Our target is a bacterial protein of the 2'-5' RNA ligase family. The site we are looking at is made of strands, loops and short stretches of helix, and it mixes basic and polar side chains with hydrophobic ones.

Here is the target sequence: MHTCILTARLDKKSQTFFDDRRKLYFPAERNFLNAHLTLFHKLPDDPEVLLQLENVVRYSFIARVYGLKSIGNGVAYFIESKELQLLHRQLQQQCQSILIAQDRQTLRPHITIQNKVSVEKVKSLLTTLEPTFEPLNINIEGLDLWHYLDGPWSHYRYFPFQPSNPMLDKA

And here is the starting design, a minibinder of 65 residues: MRPATKEEILEQAKRALEYYKGEVELEDLYIALGDDAMFYDIKDLFRGSPYKLIEKDGKKYLVPR

Predicted starting complex, target first:
């Protein structure tokens, strides 16, 4: 029986941007994952959960990366998106009876690029990255579901969003 | 390769409290703990530890006991 994790799929350029930073700054001996934006940390591997995810009907949407800051012993990028918050709340309501306490919290969307390092390394990284940080937009293209394998994650299912409103995009 | 132990999670919580100067919101605590937090019930995690969860203004915080 597997625990599942649900993440938002980023456009390829954005994914590469965060992956490159995570590869540089996350301690290599503890880094078994690409960069990710987690929506739910622990879902059962259950056909009903899969059905609920399959029934999400949305267009891709822009989210804004508005900040880069310390998380104590690491650094993360922080994201704002009304669409992402609405989606998360909808799924929380649909999955209410099976959620762990962590997944019942209000979403604070973030993408961690460093954790489990000394405060000195955090300060050094912020000194390196903050002076040139500018807010940027990322495209949320769908949902990825992963199996947890006691450290690494194995990709299980992708649930794409529509690239645009069908009534407006005839190209 | 393995989930963080309870002791490792408690050390990360200590570091978060130091960073947030003695009080950390629950959502910020989860971010600081990272992906391994999902294996612990937070209320059980801090039972018997130097830390406790409190509630103020409808939000939960970790503070020293």
């Amino acid at each position: 029986m597997h625990t599942c994790i649900l993440t938002a799929r980023l456009d390829k350029k954005s994914q590469t941007f965060f992956d490159d930073r995570r590869k540089l700054y996350f301690p290599a001996e503890r880094n078994f994952l690409n960069a990710h934006l987690t929506l739910f940390h622990k879902l059962p591997d259950d056909p009903e959960v899969l059905l609920q995810l399959e029934n999400v009907v949305r267009y891709s949407f822009i989210a804004r990366v508005y900040g880069l800051k310390s998380i104590g012993n690491g650094v993360a990028y922080f994201i704002e998106s009304k669409e992402l918050q609405l989606l998360h709340r909808q799924l929380q309501q649909q999955c209410q009876s099976i959620l762990i306490a962590q997944d019942r919290q209000t979403l604070r969307p973030h993408i961690t690029i460093q954790n489990k390092v000394s405060v000195e390394k955090v300060k050094s990284l912020l000194t390196t990255l903050e002076p040139t940080f500018e807010p940027l937009n990322i495209n949320i293209e769908g949902l990825d579901l992963w199996h947890y394998l006691d450290g690494p994650w194995s990709h299980y299912r992708y649930f794409p969003f529509q690239p645009s409103n069908p009534m407006l995009d005839k190209a | 390769m393995r989930p963080a132990t309870k002791e490792e999670i408690l050390e990360q919580a200590k570091r978060a409290l130091e960073y947030y100067k003695g009080e950390v919101e629950l959502e910020d605590l989860y971010i600081a703990l990272g992906d391994d937090a999902m294996f612990y019930d937070i209320k059980d995690l801090f039972r018997g530890s130097p830390y406790k969860l409190i509630e103020k203004d409808g939000k939960k915080y970790l503070v020293p006991r």

Every structure I describe, and every effect on binding, is a computed prediction and has not been measured. Each trial makes substitutions in the running best, which for now is the starting design.

We begin with Leu26→Phe, in the binder's second helix, where the leucine only grazes the target's Gln105. This variant's predicted binding is weaker than that of the running best. The phenylalanine does rest against Gln105, so the contacts don't explain the loss. Notice that more contact need not mean a better design.

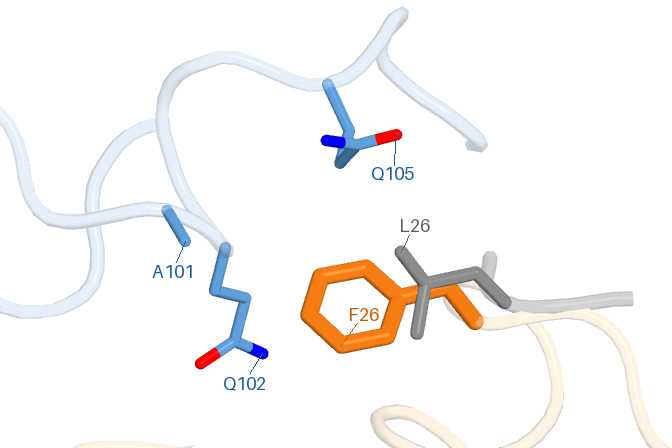
Leu26→Phe is shown with the old side chain in gray, the new one in orange, and the target's Ala101, Gln102 and Gln105 in blue. Only one of the repeated predictions is pictured each time, with dashes for its possible hydrogen bonds; only those that persist from model to model count as bonds in the text.

Next come Glu25→Met, Glu27→Phe and Phe39→Val. Glu25, in a loop, forms a salt bridge with the target's Arg108. Glu27, in the second helix, lies against the target's Gln105 and Arg108, and the loop residue Phe39 against its Tyr148. Put simply, these substitutions are predicted to make the binder stick less tightly. Met25 has no lasting contact, while Phe27 and Val39 keep the old partners. Elsewhere, the binder's Tyr19 gains a hydrogen bond to target Ser70, and its Asp36 a salt bridge to target Arg30. We cannot tell which substitution does the harm.

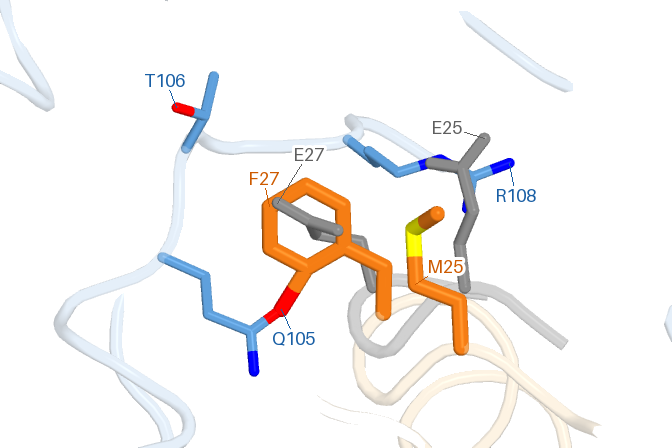
Glu27→Phe and Glu25→Met appear beside the target's Gln105, Thr106 and Arg108.

The third trial combines Tyr30→Asn, Ile31→Tyr and Asp35→Leu. In the second helix, Tyr30 leans on the target's Gln102 and Gln105, and Ile31 nestles among its Ile71, Phe78, Arg108 and His110. Asp35, in a loop, hydrogen-bonds to target His36. The variant's modelled grip is far looser than before. It cannot be placed reliably on the target, so we have no new contacts to read. Tyrosine may be too large for the isoleucine's niche, but the other changes could matter as much.

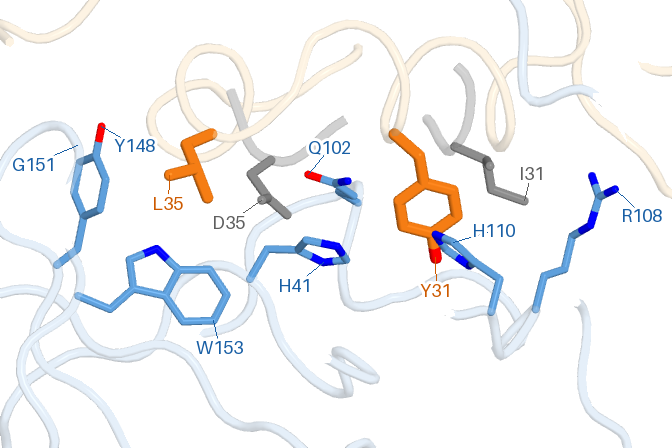
Ile31→Tyr and Asp35→Leu are shown among target residues including His41, Arg108, His110 and Trp153.

Now take Ala32→Val, in the second helix, where the alanine's backbone hydrogen-bonds to the target's Asn115. This one is worth a look, because so small an addition is predicted to impair binding. No trustworthy arrangement of the complex emerges. Valine branches close to the backbone and suits a helix less well than alanine, so it may disturb a close approach to the target.

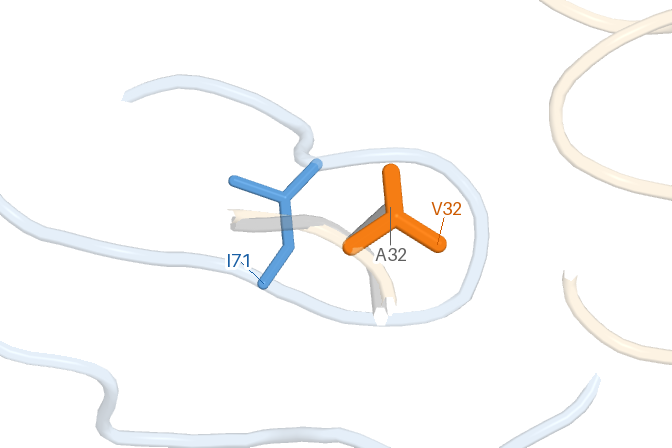
Ala32→Val is shown next to the target's Ile71.

The fifth trial makes Arg2→Leu, Ile31→Phe and Phe39→Met. Arg2, in the binder's opening loop, just brushes target Asp150. Ile31 occupies its niche by the target's Ile71 and His110, and Phe39 meets target Tyr148. On assessment, the binder is predicted to underperform the running best by a wide margin. Its position on the target is uncertain. An aromatic ring at position 31 again accompanies a large loss, which suggests crowding, though neither trial isolates it.

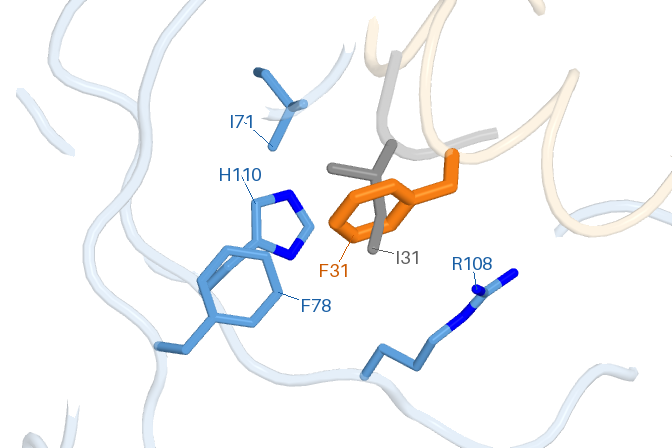
Ile31→Phe is drawn with the target's Ile71, Phe78, Arg108 and His110.

What about Glu25→Lys, which reverses the charge of the loop residue paired with the target's Arg108? If this substitution is made, predicted binding is comparable. The lysine finds no stable partner, so the salt bridge seems to contribute little, perhaps because water competes for it. The running best stays as it is.

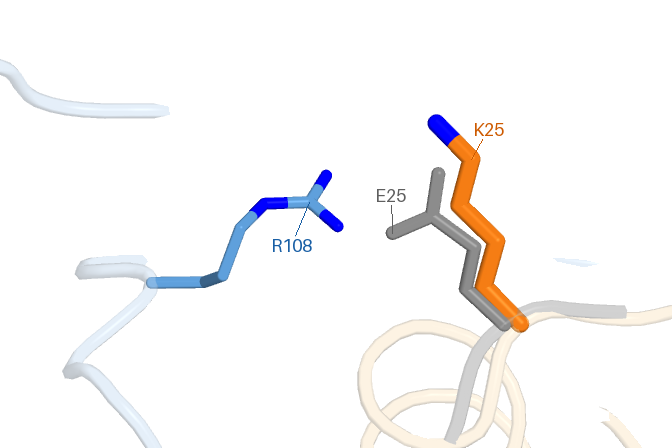
Glu25→Lys is shown with the target's Arg108.

Then we have Glu8→Ile, in the first helix, where the glutamate makes only glancing contact with the target's Arg30. Here the computed binding is on par with that of the running best. Isoleucine hardly reaches Arg30 either, so this position probably lies too near the edge to matter much. The substitution is not kept.

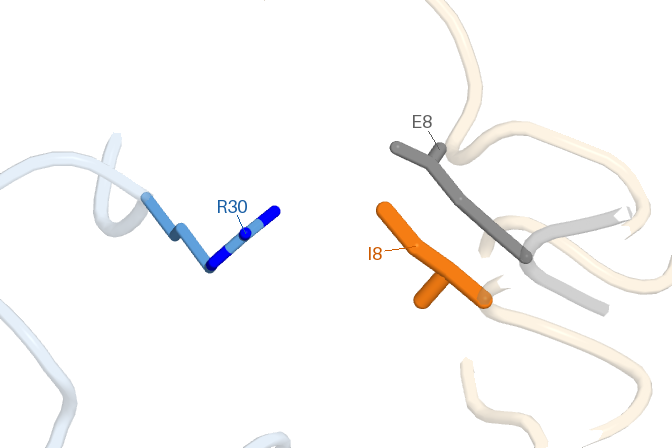
Glu8→Ile is shown with the target's Arg30.

The eighth trial brings together Gln12→Glu, Ala32→Ile and Asp36→Ile. Gln12, in the first helix, skims the target's Asn115 and Lys116. Ala32 has its backbone bond to that same Asn115, and Asp36, in a loop, forms a salt bridge with that Lys116. In plain terms, this binder is expected to stick much less tightly. The model offers no dependable placement. A branched residue at 32 and the removal of the charge at 36 are both plausible causes.

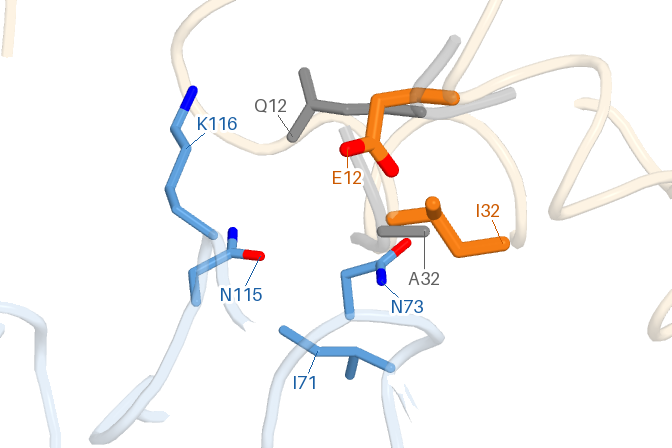
Ala32→Ile and Gln12→Glu appear with the target's Ile71, Asn73, Asn115 and Lys116.

Now consider Tyr19→Trp, Gly34→Glu and Asp41→Lys. Tyr19, in the first helix, rests on the target's Ser70 and Gly72. Of the loop residues, Gly34 lightly touches the target's Gln102 and Asn115, and Asp41 has no regular partner. The predicted grip is tighter than before, and this becomes the running best, with all three substitutions carried forward.

Trp19 keeps the tyrosine's contacts, hydrogen-bonds to Ser70, and reaches Val119, Val122, Lys123 and Leu126 on a target helix. Glu34 hydrogen-bonds to the target's Thr112 and Asn115, and through its own backbone to Gln102. Lys41 stays unengaged. Meanwhile, the binder's Arg15 bonds to the backbone of target Lys116 and meets target Val117, and its Glu18 meets target Val119, while its Glu25 and Glu27 let go of target Arg108. The broad indole ring plausibly covers hydrophobic surface while the glutamate satisfies polar groups, but this trial cannot divide the credit.

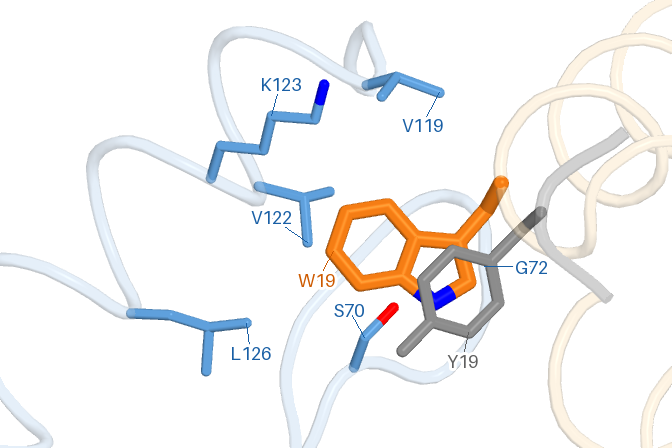
Tyr19→Trp is shown with the target's Ser70, Gly72, Val119, Val122, Lys123 and Leu126.

The tenth trial is Phe39→His, at the loop position lying against the target's Tyr148. It deserves a look because it improves predicted binding, and His39 joins the running best. Histidine still lies against Tyr148 and now hydrogen-bonds to it, and the binder's Gln12 settles onto the target's Asn73 and Lys116. A tyrosine offers both a ring and a hydroxyl, so a polar ring is probably the better match.

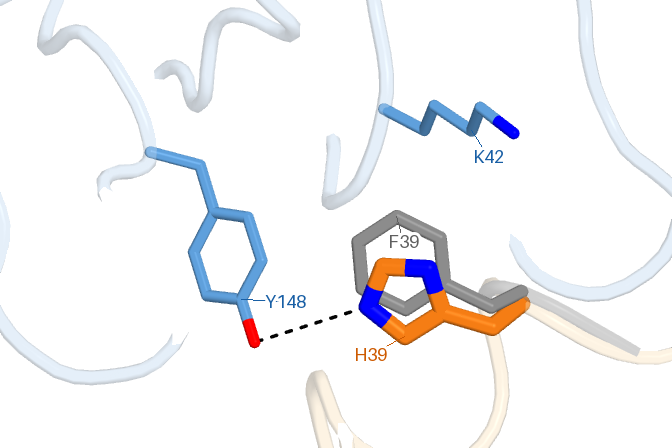
Phe39→His is shown with the target's Lys42 and Tyr148.

Next is Trp19→Tyr, which restores the original residue where tryptophan spans the target's Ser70, Gly72 and the helix bearing Val119. As modelled, this binder falls far short of the running best. Tyrosine touches only Ser70, without the hydrogen bond. The binder's Arg15 and Glu18 lose the contacts they had gained, and its Glu25 and Glu27 return to target Arg108. This isolates the tryptophan, and suggests that it holds the first helix against the target.

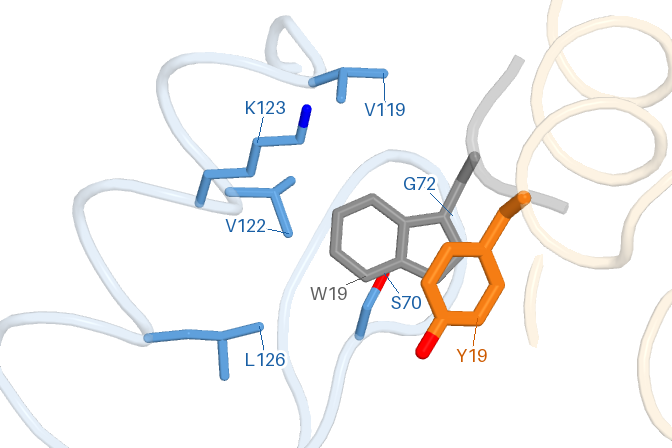
Trp19→Tyr is drawn with the target's Ser70, Gly72, Val119, Val122, Lys123 and Leu126.

The twelfth trial combines Ala32→Leu, Ala37→Glu and Met38→Gln. Ala32 bonds through its backbone to target Asn115. In the following loop, Ala37 grazes target Gln102, and Met38 sits among the target's Thr3, Lys42 and Tyr148. With these changes, binding is expected to be far poorer. There is no reliable bound structure to inspect. Bulk at 32, a new charge at 37 or a polar amide replacing methionine could each be responsible.

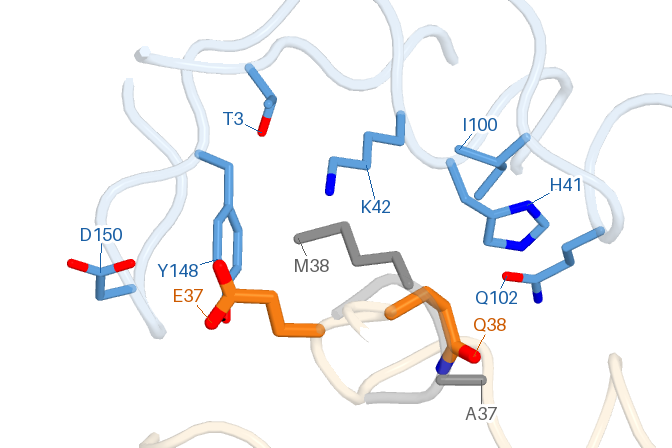
Met38→Gln and Ala37→Glu appear among target residues including Thr3, Lys42, Gln102 and Tyr148.

We turn to His39→Met, replacing the ring that touches and hydrogen-bonds to the target's Tyr148. This variant's computed binding is far weaker than that of the running best. Methionine makes no persistent contact, and the binder's Gln12 leaves target Lys116, although its Glu27 gains a salt bridge to target Arg108. A flexible, nonpolar chain apparently cannot stand in for a flat ring with a hydrogen bond.

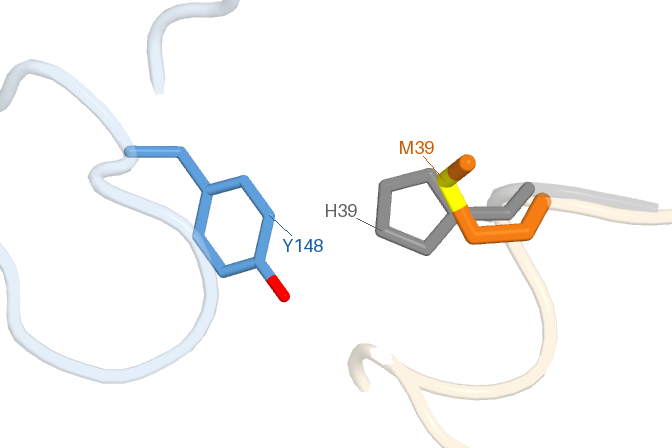
His39→Met is shown beside the target's Tyr148.

Now Tyr30→Asn comes on its own. In the running best, this second-helix tyrosine lies along the target's Gln102 and Gln105, with its backbone hydrogen-bonded to Gln102. Simply put, the binder is predicted to stick far less tightly. The model no longer settles on a convincing complex. Asparagine is probably too short to cover those glutamines as the ring does, and this change alone could account for the third trial's result.

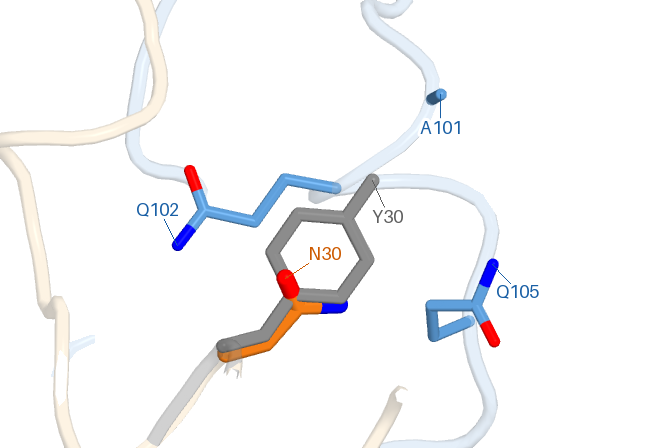
Tyr30→Asn is shown with the target's Ala101, Gln102 and Gln105.

The fifteenth trial is Glu18→Ile, in the first helix. The glutamate touches the target's Val119 and sits near its Glu120, a like charge. The modelled grip is no tighter or looser than before, so Glu18 stays. Isoleucine keeps the Val119 contact and removes the negative charge, which suggests that the repulsion costs little.

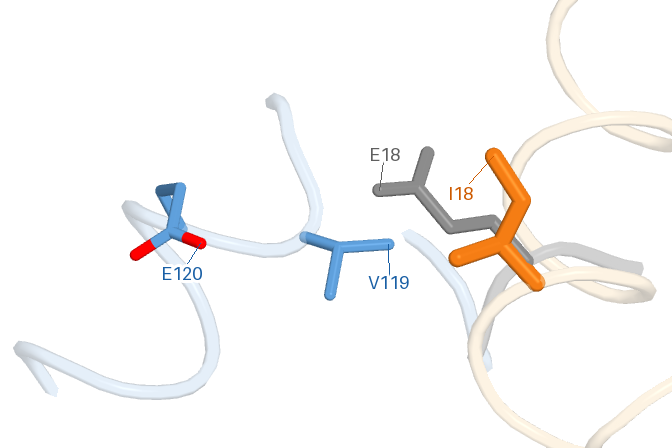
Glu18→Ile is shown with the target's Val119 and Glu120.

Then comes Ala32→Glu, at the second-helix position whose backbone bonds to the target's Asn115. This is worth examining, because it greatly impairs predicted binding. The backbone bond survives, and glutamate even adds contact with the target's Ile71 and hydrogen bonding to its Asn73. But the binder's Gln12 and Arg15 lose their hold on the target's Lys116 and Val117. I infer that making room for the longer side chain displaces the first helix.

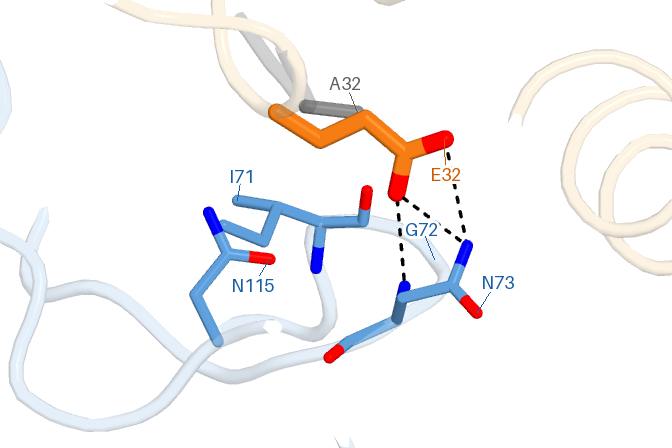
Ala32→Glu is drawn with the target's Ile71, Gly72, Asn73 and Asn115.

The seventeenth trial makes Pro3→His, Glu18→Leu and Tyr20→Ser. Pro3, in the opening loop, rests on target Asp150. In the first helix, Glu18 meets target Val119, and Tyr20 brushes the target's Ser70, Ile71 and Gly72. By computation, this binder heavily underperforms the running best. His3 scarcely reaches Asp150, Leu18 and Ser20 have no consistent contacts, and the binder's Gln12 and Arg15 lose their links to target Lys116. The first helix seems to loosen, but we cannot pin that on any one substitution.

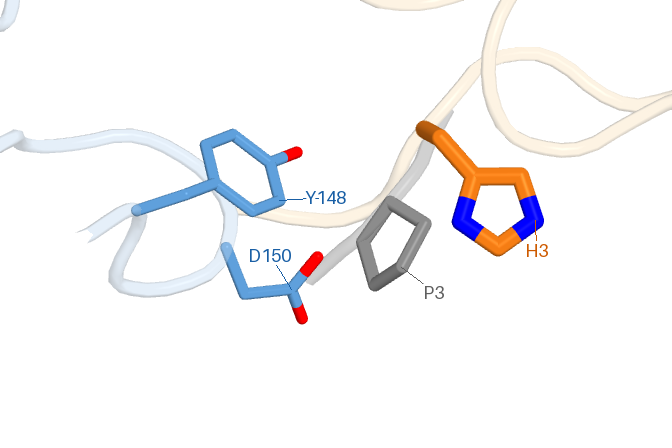
Pro3→His is shown with the target's Tyr148 and Asp150.

Now take Ala32→Gly, which removes the methyl group beside the backbone bond to the target's Asn115. If it is made, binding is predicted to be much poorer. That bond remains, and the binder's Tyr20, Glu25 and Glu27 pick up contacts, but its Gln12 and Arg15 again come away from the target's Lys116 and Val117. Glycine may make the helix too flexible or leave a gap. Since larger residues also fare worse, alanine seems to offer the size and helical preference this spot needs.

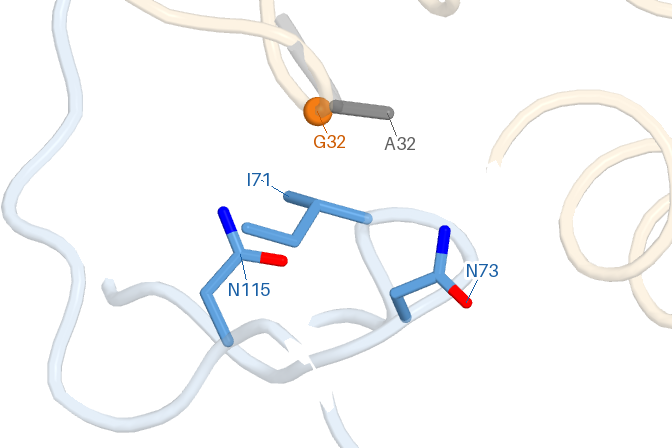
Ala32→Gly is shown with the target's Ile71, Asn73 and Asn115.

The best design overall is therefore the one from the tenth trial, carrying Tyr19→Trp, Gly34→Glu, Phe39→His and Asp41→Lys. It is predicted to bind far better than the start, and its interface is modelled with confidence.

Here is its sequence: MRPATKEEILEQAKRALEWYKGEVELEDLYIALEDDAMHYKIKDLFRGSPYKLIEKDGKKYLVPR

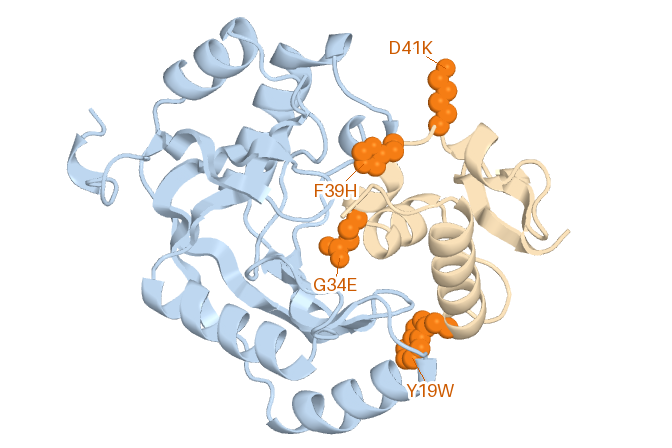
The whole final complex is shown with the target in pale blue, the binder in pale orange, and the side chains that differ from the start as orange spheres.

So what does this target want from a binder? The predictions favor tryptophan at 19, a large ring that hydrogen-bonds to the target's Ser70 and reaches the hydrophobic face of its Val119 helix. They favor histidine at 39, a polar ring against target Tyr148, along with tyrosine at 30 across the target's Gln102 and Gln105, and alanine at 32 beside target Asn115. Single substitutions support each of these. Isoleucine at 31, glutamate at 34 and methionine at 38 also sit in the modelled interface, as do aspartates at 28 and 36 facing the target's Arg108 and Lys116, but their separate contributions are untested.

The predictions tolerate the single changes tried at binder positions 8, 18 and 25. They argue against enlarging or shrinking Ala32, against phenylalanine at 26, against giving up the rings at 30 and 39, and, less certainly, against aromatic residues at 31. Finally, they favor keeping the binder's first helix against the target's Lys116, Val117 and Val119, since contacts gained around the target's Arg108 never appear to make up for losing that hold.